# Designing a minibinder against an archaeal MazG domain

A phenylalanine, flanked in sequence by two acidic residues, stands out on the helical surface of our target, a MazG nucleotide pyrophosphohydrolase domain protein from Archaea. Around it lie more aromatic rings, small side chains and charged groups.

The target sequence is: MELERFQQEMAKRFAEFDRESGPFFLMTVLTAELGELAEAVKNDDPTGVSEELADLIFTAVSIANIYGINLSKALSEKYLDRNIKEISNEWKEPYLGKRAERL

The starting binder, 92 residues long, is: MSIREKFEKLLEELREAAKKMPDPFIRLKLAQIIKVIDYLGENGSIEDVIEMLRHRISVFKKMPKEPFKEGARLLEKFLKALEELEEEEEEQ

Backbone model:
Amino acid sequence: MELERFQQEMAKRFAEFDRESGPFFLMTVLTAELGELAEAVKNDDPTGVSEELADLIFTAVSIANIYGINLSKALSEKYLDRNIKEISNEWKEPYLGKRAERL
Amino acid sequence: MSIREKFEKLLEELREAAKKMPDPFIRLKLAQIIKVIDYLGENGSIEDVIEMLRHRISVFKKMPKEPFKEGARLLEKFLKALEELEEEEEEQ
Repeated sequence: MELERFQQEMAKRFAEFDRESGPFFLMTVLTAELGELAEAVKNDDPTGVSEELADLIFTAVSIANIYGINLSKALSEKYLDRNIKEISNEWKEPYLGKRAERL
Repeated sequence: MSIREKFEKLLEELREAAKKMPDPFIRLKLAQIIKVIDYLGENGSIEDVIEMLRHRISVFKKMPKEPFKEGARLLEKFLKALEELEEEEEEQ
């Protein structure tokens, strides 16, 4: 299933409820799911990792639908329509600058 | 039983009841709520869980369909038990 089609199906099924619920509860869900993923990784549990990654992506898609964000487009513009060097520089400059100042 | 053990028992009862809900949309949304209850119980307080649940119940009650009403009733039962547990904790 393509990401765009998955996101559209989720919008049909969940977006009305998720807009009423708002994004802040879903941020808390995402944080809980990240903790479960970390535990699965710590325990070397590939089945748990697969399940929690699916849950994380599901929750992230729900948040994107609240904001009307097309995830396939966002990913392509950020990571696929640029070369690897450009992507690496964007990741390193903001993060490494802050870290280097503290060290 | 300690306060922690009582909380975990109540949470397991909620998990079992949520799995038996007939509507798959409600089962999914309850599963998300249960993840948050577990997270807040480990990283926060029983009061944090209570505040989150009150808001979740309010959201479910705004939805006109019966499965949301059934989900709200399940959550209210758990909330009442949790409020009793919080009172016990404050007295200790």

All structures and outcomes here are computed predictions, and none has been tested by experiment. Each candidate carries a few mutations in the binder and is compared with the reference, the best design so far. Binder helices 2 and 3 form most of the starting interface.

## Y to F at position 39, F to Y at position 68

What happens when one ring loses a hydroxyl and another gains one? Predicted binding is essentially unchanged, and the starting design remains the reference.

In helix 2, binder F39 lies against target T31 and A32, just as the tyrosine does. In helix 4, Y68 keeps the contact with target F17. Both positions appear to work through their rings, with the hydroxyl mattering little.

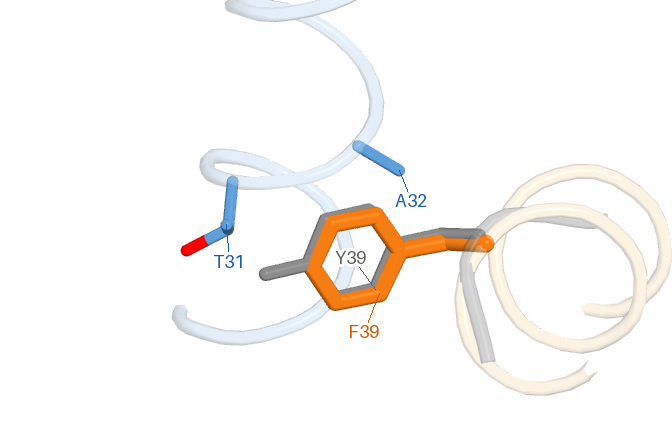
Y to F at position 39 beside target T31 and A32, with the old side chain gray, the new one orange and target residues blue. Dashes in these pictures mark polar contacts in a single prediction; the text goes by what most predictions agree on, which may be fewer bonds.

## Q to N at position 32, Y to F at position 39, M to S at position 52

How does the binder fare with three smaller side chains? The combination is predicted to be severely damaging and is dropped.

No reliable bound arrangement emerges, so the new contacts cannot be read. In the reference, binder Q32 touches target V29, and M52 in helix 3 touches target F25. Since F39 is tolerated in the previous candidate, suspicion falls on shortening these two, though their effects cannot be separated.

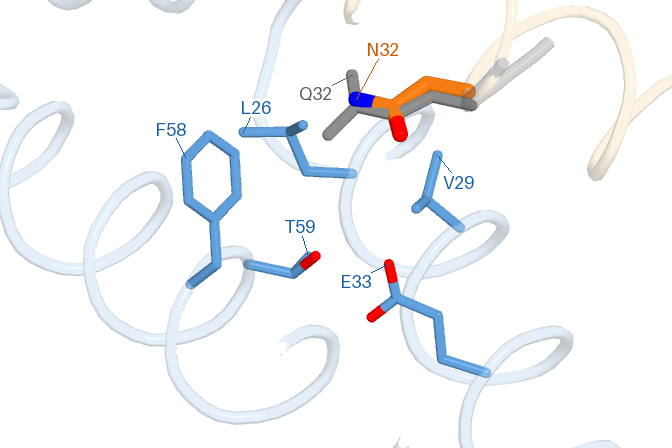
Q to N at position 32, with target L26, V29, E33, F58 and T59.

## K to R at position 29, R to Q at position 56

What follows from adding an arginine to helix 2 and removing one from helix 3? This candidate is expected to be a weaker binder, so the reference stands.

Binder K29 lays its carbon chain along target F14 and F17 and forms a salt bridge with D18. Arginine keeps the bridge and adds a hydrogen bond to target S21, but leaves F14. Binder Q56 still touches target F25 but lacks the old arginine's hydrogen bond to S21. Either loss could contribute.

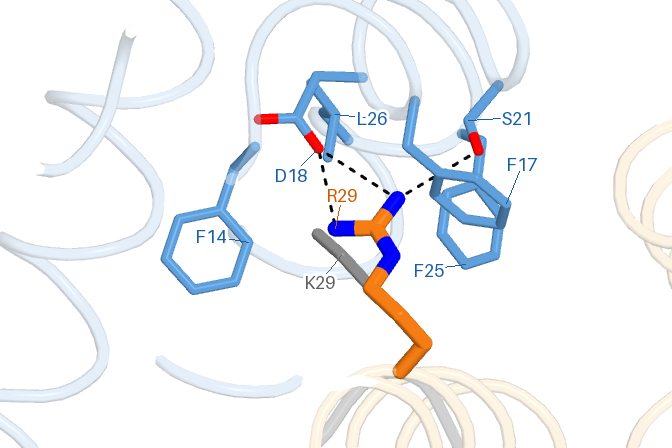
K to R at position 29, with target F14, F17, D18, S21 and F25.

## K to L at position 29, Q to E at position 32

What does a more negative helix 2 do? Predicted binding is sharply reduced, and neither mutation is kept.

Binder L29 preserves the packing against target F14 and F17 but cannot pair with D18. Binder E32 still touches target V29, while placing a negative charge near E33. On this acidic surface, a lost attraction and an added repulsion are a plausible explanation.

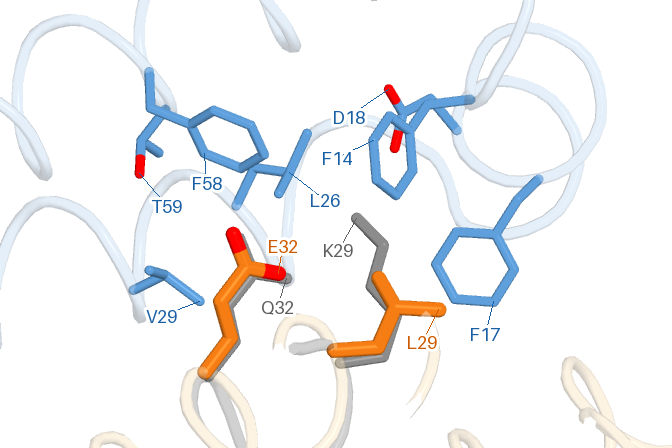
Q to E at position 32 and K to L at position 29, with target F14, F17, D18 and V29.

## V to A at position 36, R to M at position 56

How does trimming a valine combine with replacing an arginine? The pair is predicted to be advantageous, and this candidate becomes the reference.

In helix 2, A36 gives up target V29 but stays against F25 and T28. In helix 3, M56 trades a hydrogen bond for packing across target F17, S21 and F25. Binder L40 also reaches target T28, and binder H55 bonds to the backbone of S21, although K35 loses its bridge to target E52. A flexible, nonpolar methionine may suit the space between the rings, and alanine may let the helix settle closer.

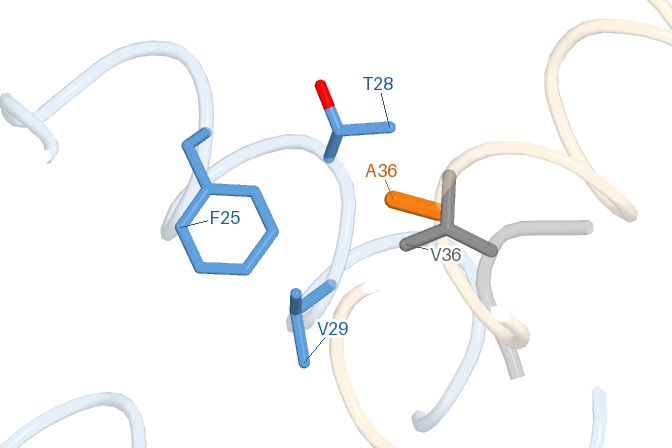
V to A at position 36, with target F25, T28 and V29.

## K to R at position 29, Q to R at position 32, I to P at position 33

What do two arginines and a proline bring to helix 2? Together they are predicted to be harmful, and the reference is retained.

Binder R32 reaches well beyond the glutamine, pairing with target D18, packing against F25, V29 and F58, and hydrogen bonding to S62 and the F58 backbone. Binder R29 loses D18 and bonds to the backbone of target R13. P33 still touches target F25, but proline lacks the amide hydrogen that a helix uses. Helix strain or the displaced salt bridge may outweigh the added contacts.

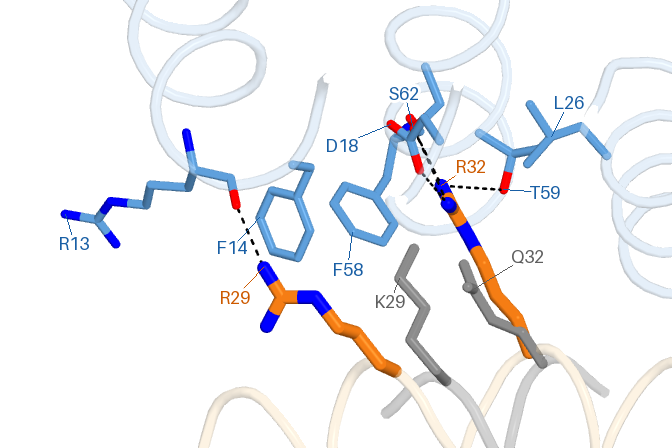
Q to R at position 32 and K to R at position 29, with target R13, F14, D18, F58 and S62.

## F to I at position 25, L to Y at position 40, H to F at position 55

What comes of redistributing the binder's rings? The result is expected to be a much weaker binder and is set aside.

In helix 2, I25 keeps target F14 but loses F17, while Y40 touches target T28 as leucine does. In helix 3, F55 rests on target S21 but cannot make the histidine's backbone hydrogen bond. Binder A36 also loses T28, perhaps because the nearby tyrosine crowds that area. No single cause is isolated.

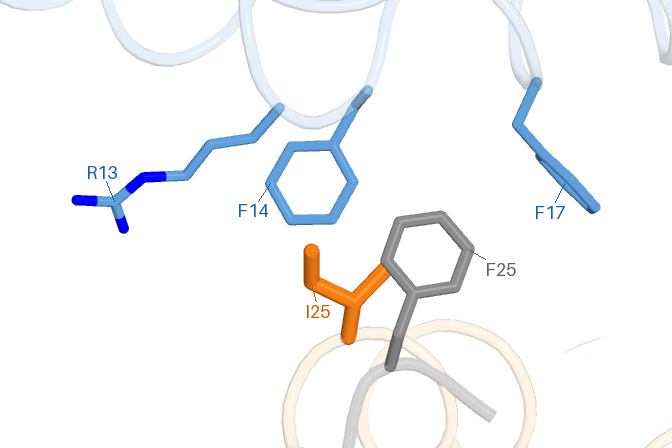
F to I at position 25, with target R13, F14 and F17.

## L to E at position 10, F to D at position 25

What if two hydrophobic residues become acidic? Predicted binding is improved, and both mutations pass into the new reference.

Binder D25 gives up target F17, keeps F14 and forms a salt bridge with R13, a positive residue on a largely acidic surface. Binder Q32 also gains a hydrogen bond to target T59. Position 10, in helix 1, has no lasting target contact before or after. The new charge pair is the likeliest explanation, though an indirect effect of E10 remains possible.

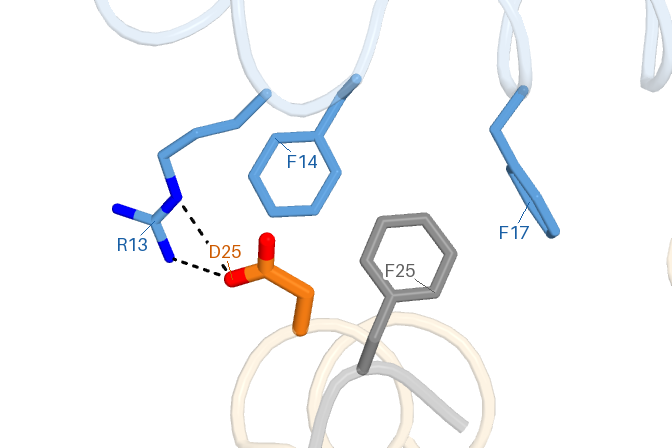
F to D at position 25, with target R13, F14 and F17.

## L to A at position 28, K to F at position 62

How do a smaller residue in helix 2 and a ring in helix 3 perform? They are predicted to be highly damaging, and both are discarded.

Binder L28 rests against target F58, whereas alanine only grazes F24. Binder K62 pairs with target E20, whereas phenylalanine finds no stable partner. Binder A36 and M52 also lose target T28, suggesting that the disturbance spreads along the interface.

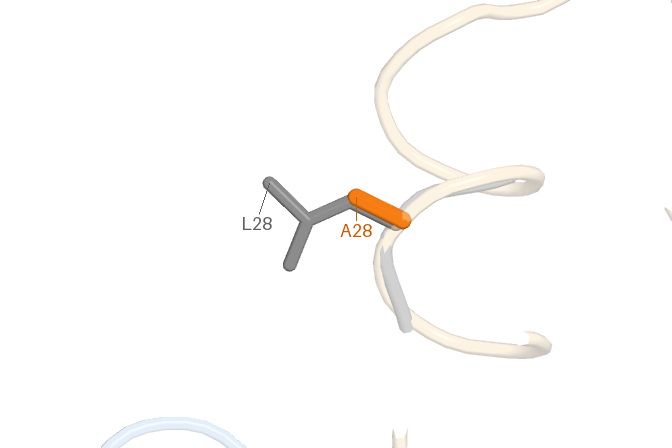
L to A at position 28, with the old binder laid onto the new pose and no target residue close enough to be drawn.

## L to I at position 28, M to Y at position 63, F to H at position 68

What is the effect of a leucine isomer and two polar rings? This set is predicted to be helpful and becomes the reference.

Binder I28 keeps target F58 and adds F14. In the loop after helix 3, Y63 retains the methionine's contacts with target E16 and F17, loses E20 and hydrogen bonds to the F17 backbone. Binder H68 stays against F17. Fuller packing around the target's rings may explain the gain, but no mutation can claim it alone.

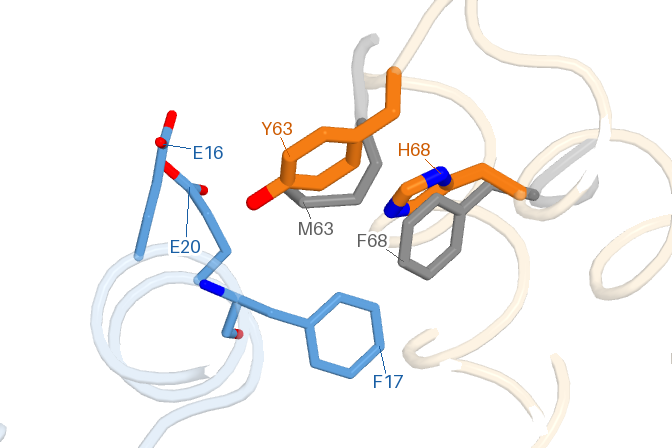
M to Y at position 63 and F to H at position 68, with target E16, F17 and E20.

## Y to F at position 39, L to A at position 40, V to I at position 59

What happens when helix 2 loses bulk and helix 3 gains some? Predicted binding is reduced, so the reference holds.

Binder F39 again keeps target T31 and A32, but A40 no longer reaches T28. Binder I59 adds target S21 to the valine's contacts with F17 and E20, while M56 loses S21. The shortened leucine or crowding by isoleucine seems more likely to be responsible than F39.

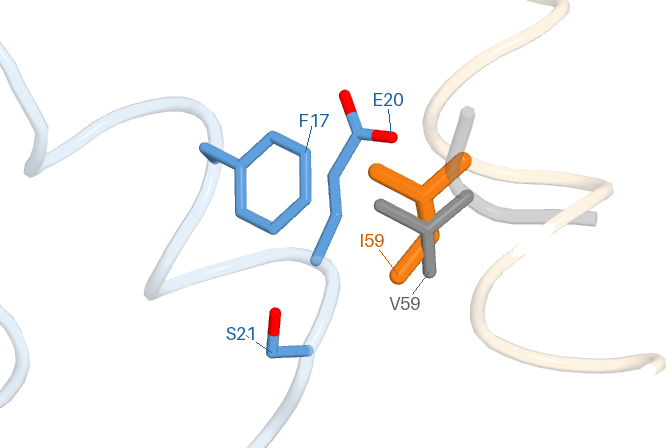
V to I at position 59, with target F17, E20 and S21.

## M to T at position 56, Y to I at position 63

How do beta-branched side chains serve in helix 3 and its following loop? The mutations are predicted to be harmful and are not carried forward.

Binder T56 touches only target F25, losing the methionine's reach to F17 and S21. I63 keeps target E16 and F17 without the backbone hydrogen bond, and binder H68 loses F17. Thinner coverage of that ring may be the cost, despite a new salt bridge from binder K65 to target E16.

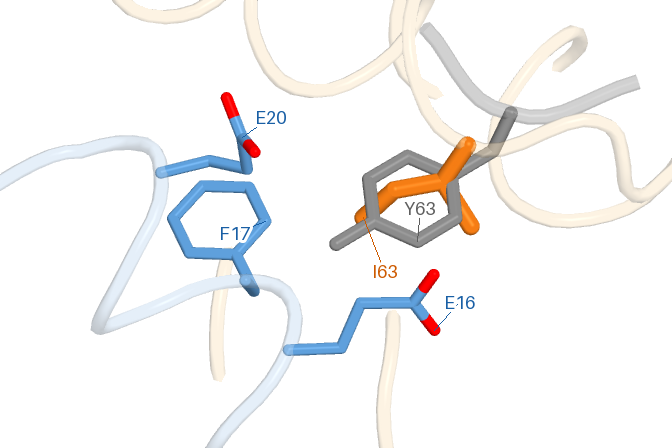
Y to I at position 63, with target E16, F17 and E20.

## Y to F at position 39, Y to F at position 63

What changes when both tyrosines lose their hydroxyls? This is predicted to be harmless, with no clear gain, and the reference keeps its tyrosines.

Binder F39 packs as before. F63 loses the backbone hydrogen bond but lies against target E16, F17 and E20. That bond therefore seems dispensable when a ring remains, and its loss alone is unlikely to explain the previous candidate.

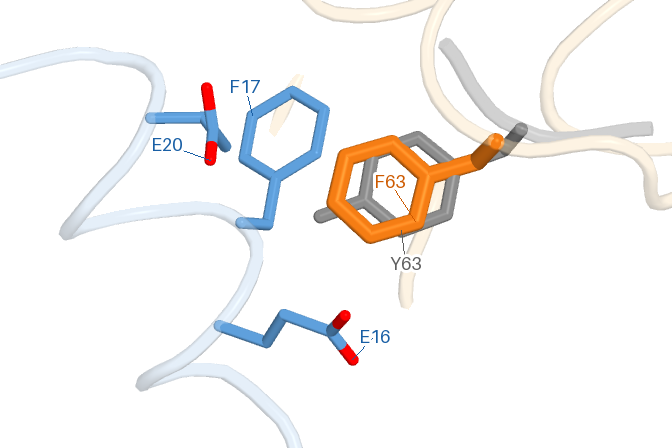
Y to F at position 63, with target E16, F17 and E20.

## K to F at position 29, A to D at position 36

How does helix 2 respond to a new ring and a new acid? A far weaker binder is expected, and the reference stays.

Binder F29 covers target F14 and F17 but, like leucine, forfeits the D18 salt bridge. D36 keeps target F25 and T28, and adds packing and a backbone hydrogen bond with V29. Placing a carboxylate in this largely nonpolar spot probably costs more in lost hydration than the bond repays. Binder D38 also approaches the like charge of target E36.

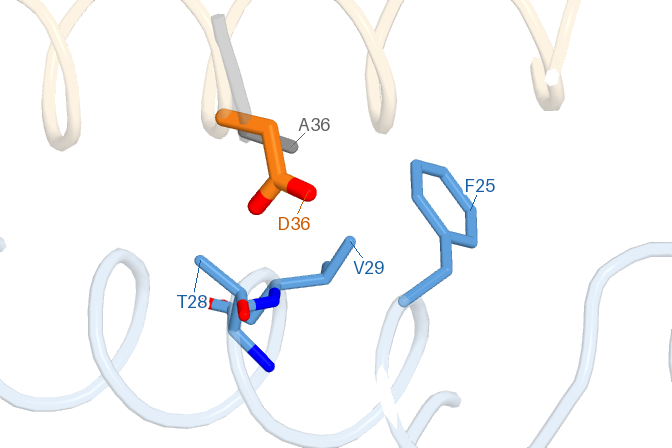
A to D at position 36, with target F25, T28 and V29.

## D to N at position 25, A to F at position 36, Y to L at position 39

What results from neutralizing an acid and moving a ring along helix 2? Predicted binding falls steeply, and the candidate is dropped.

Binder N25 keeps target F14, but its salt bridge with R13 becomes a hydrogen bond. F36 touches the same target residues as alanine, F25 and T28, despite its bulk. L39 adds target T28 to T31 and A32. The lost charge pair and crowding at position 36 are plausible causes, though the contacts alone do not explain so large a fall.

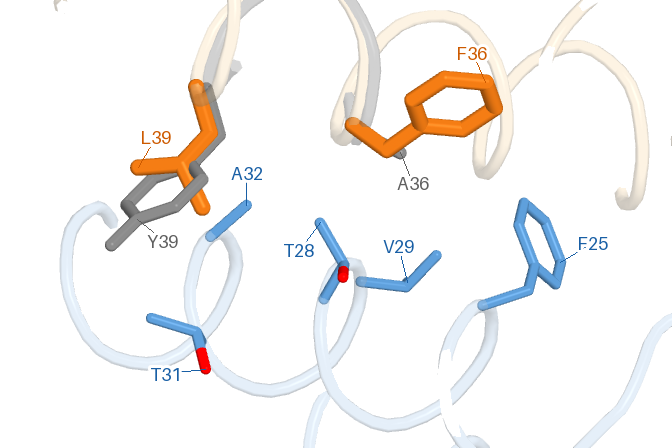
Y to L at position 39 and A to F at position 36, with target F25, T28, V29, T31 and A32.

## I to W at position 33, M to L at position 56

What happens when one hydrophobic side chain grows and another branches? The pair is predicted to be strongly damaging, leaving the reference in place.

Binder W33 extends from target F25 to F17, while L56 loses F17 and S21 and keeps only F25. Binder L40 and M52 lose target T28 and F24, respectively. Tryptophan may wedge the surfaces apart, and leucine seems to lack methionine's reach.

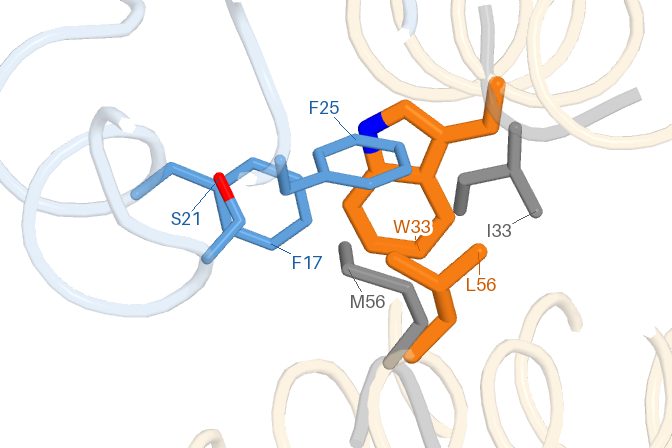
M to L at position 56 and I to W at position 33, with target F17, S21 and F25.

## The resulting design

The best design overall is the candidate that introduces I28, Y63 and H68, and it inherits E10, D25, A36 and M56. It is predicted to bind far better than the start, with a confidently modelled interface.

Its sequence is: MSIREKFEKELEELREAAKKMPDPDIRIKLAQIIKAIDYLGENGSIEDVIEMLRHMISVFKKYPKEPHKEGARLLEKFLKALEELEEEEEEQ

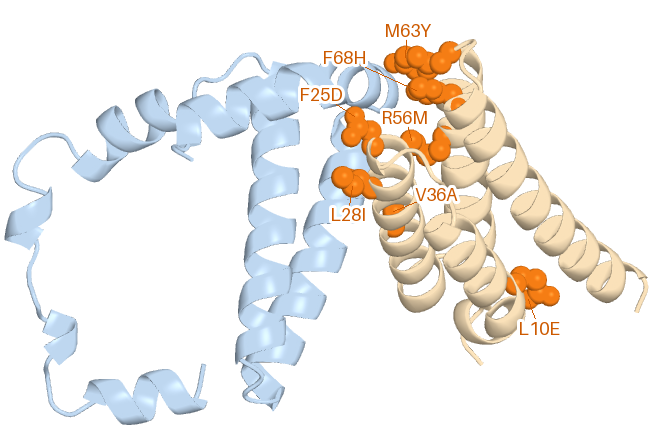
The whole final complex, with the target pale blue, the binder pale orange and side chains that differ from the start as orange spheres.

## What this target wants from a binder

The predictions favor close packing around the target's phenylalanines, though mutations tested in groups leave individual roles uncertain. Target F17 is surrounded by binder K29, M56, V59, F60, Y63 and H68. A long, flexible methionine appears to suit position 56, and rings suit 63 and 68. Binder I28 covers target F14 and F58, while I33, M52 and a small A36 meet target F25. Binder L40 reaches target T28, and either tyrosine or phenylalanine serves at 39.

They also favor matched charges: binder D25 with target R13, K29 with D18, K62 with E20, and K35 with E33, E36 and D55. Neutral Q32 and H55 supply hydrogen bonds to target T59 and the S21 backbone.

The changes to avoid, on these predictions, are replacing K29, putting an acid at 32 or 36, adding bulk at 33 or 36, placing proline within helix 2, and shortening the side chains at 28, 40, 52 or 56.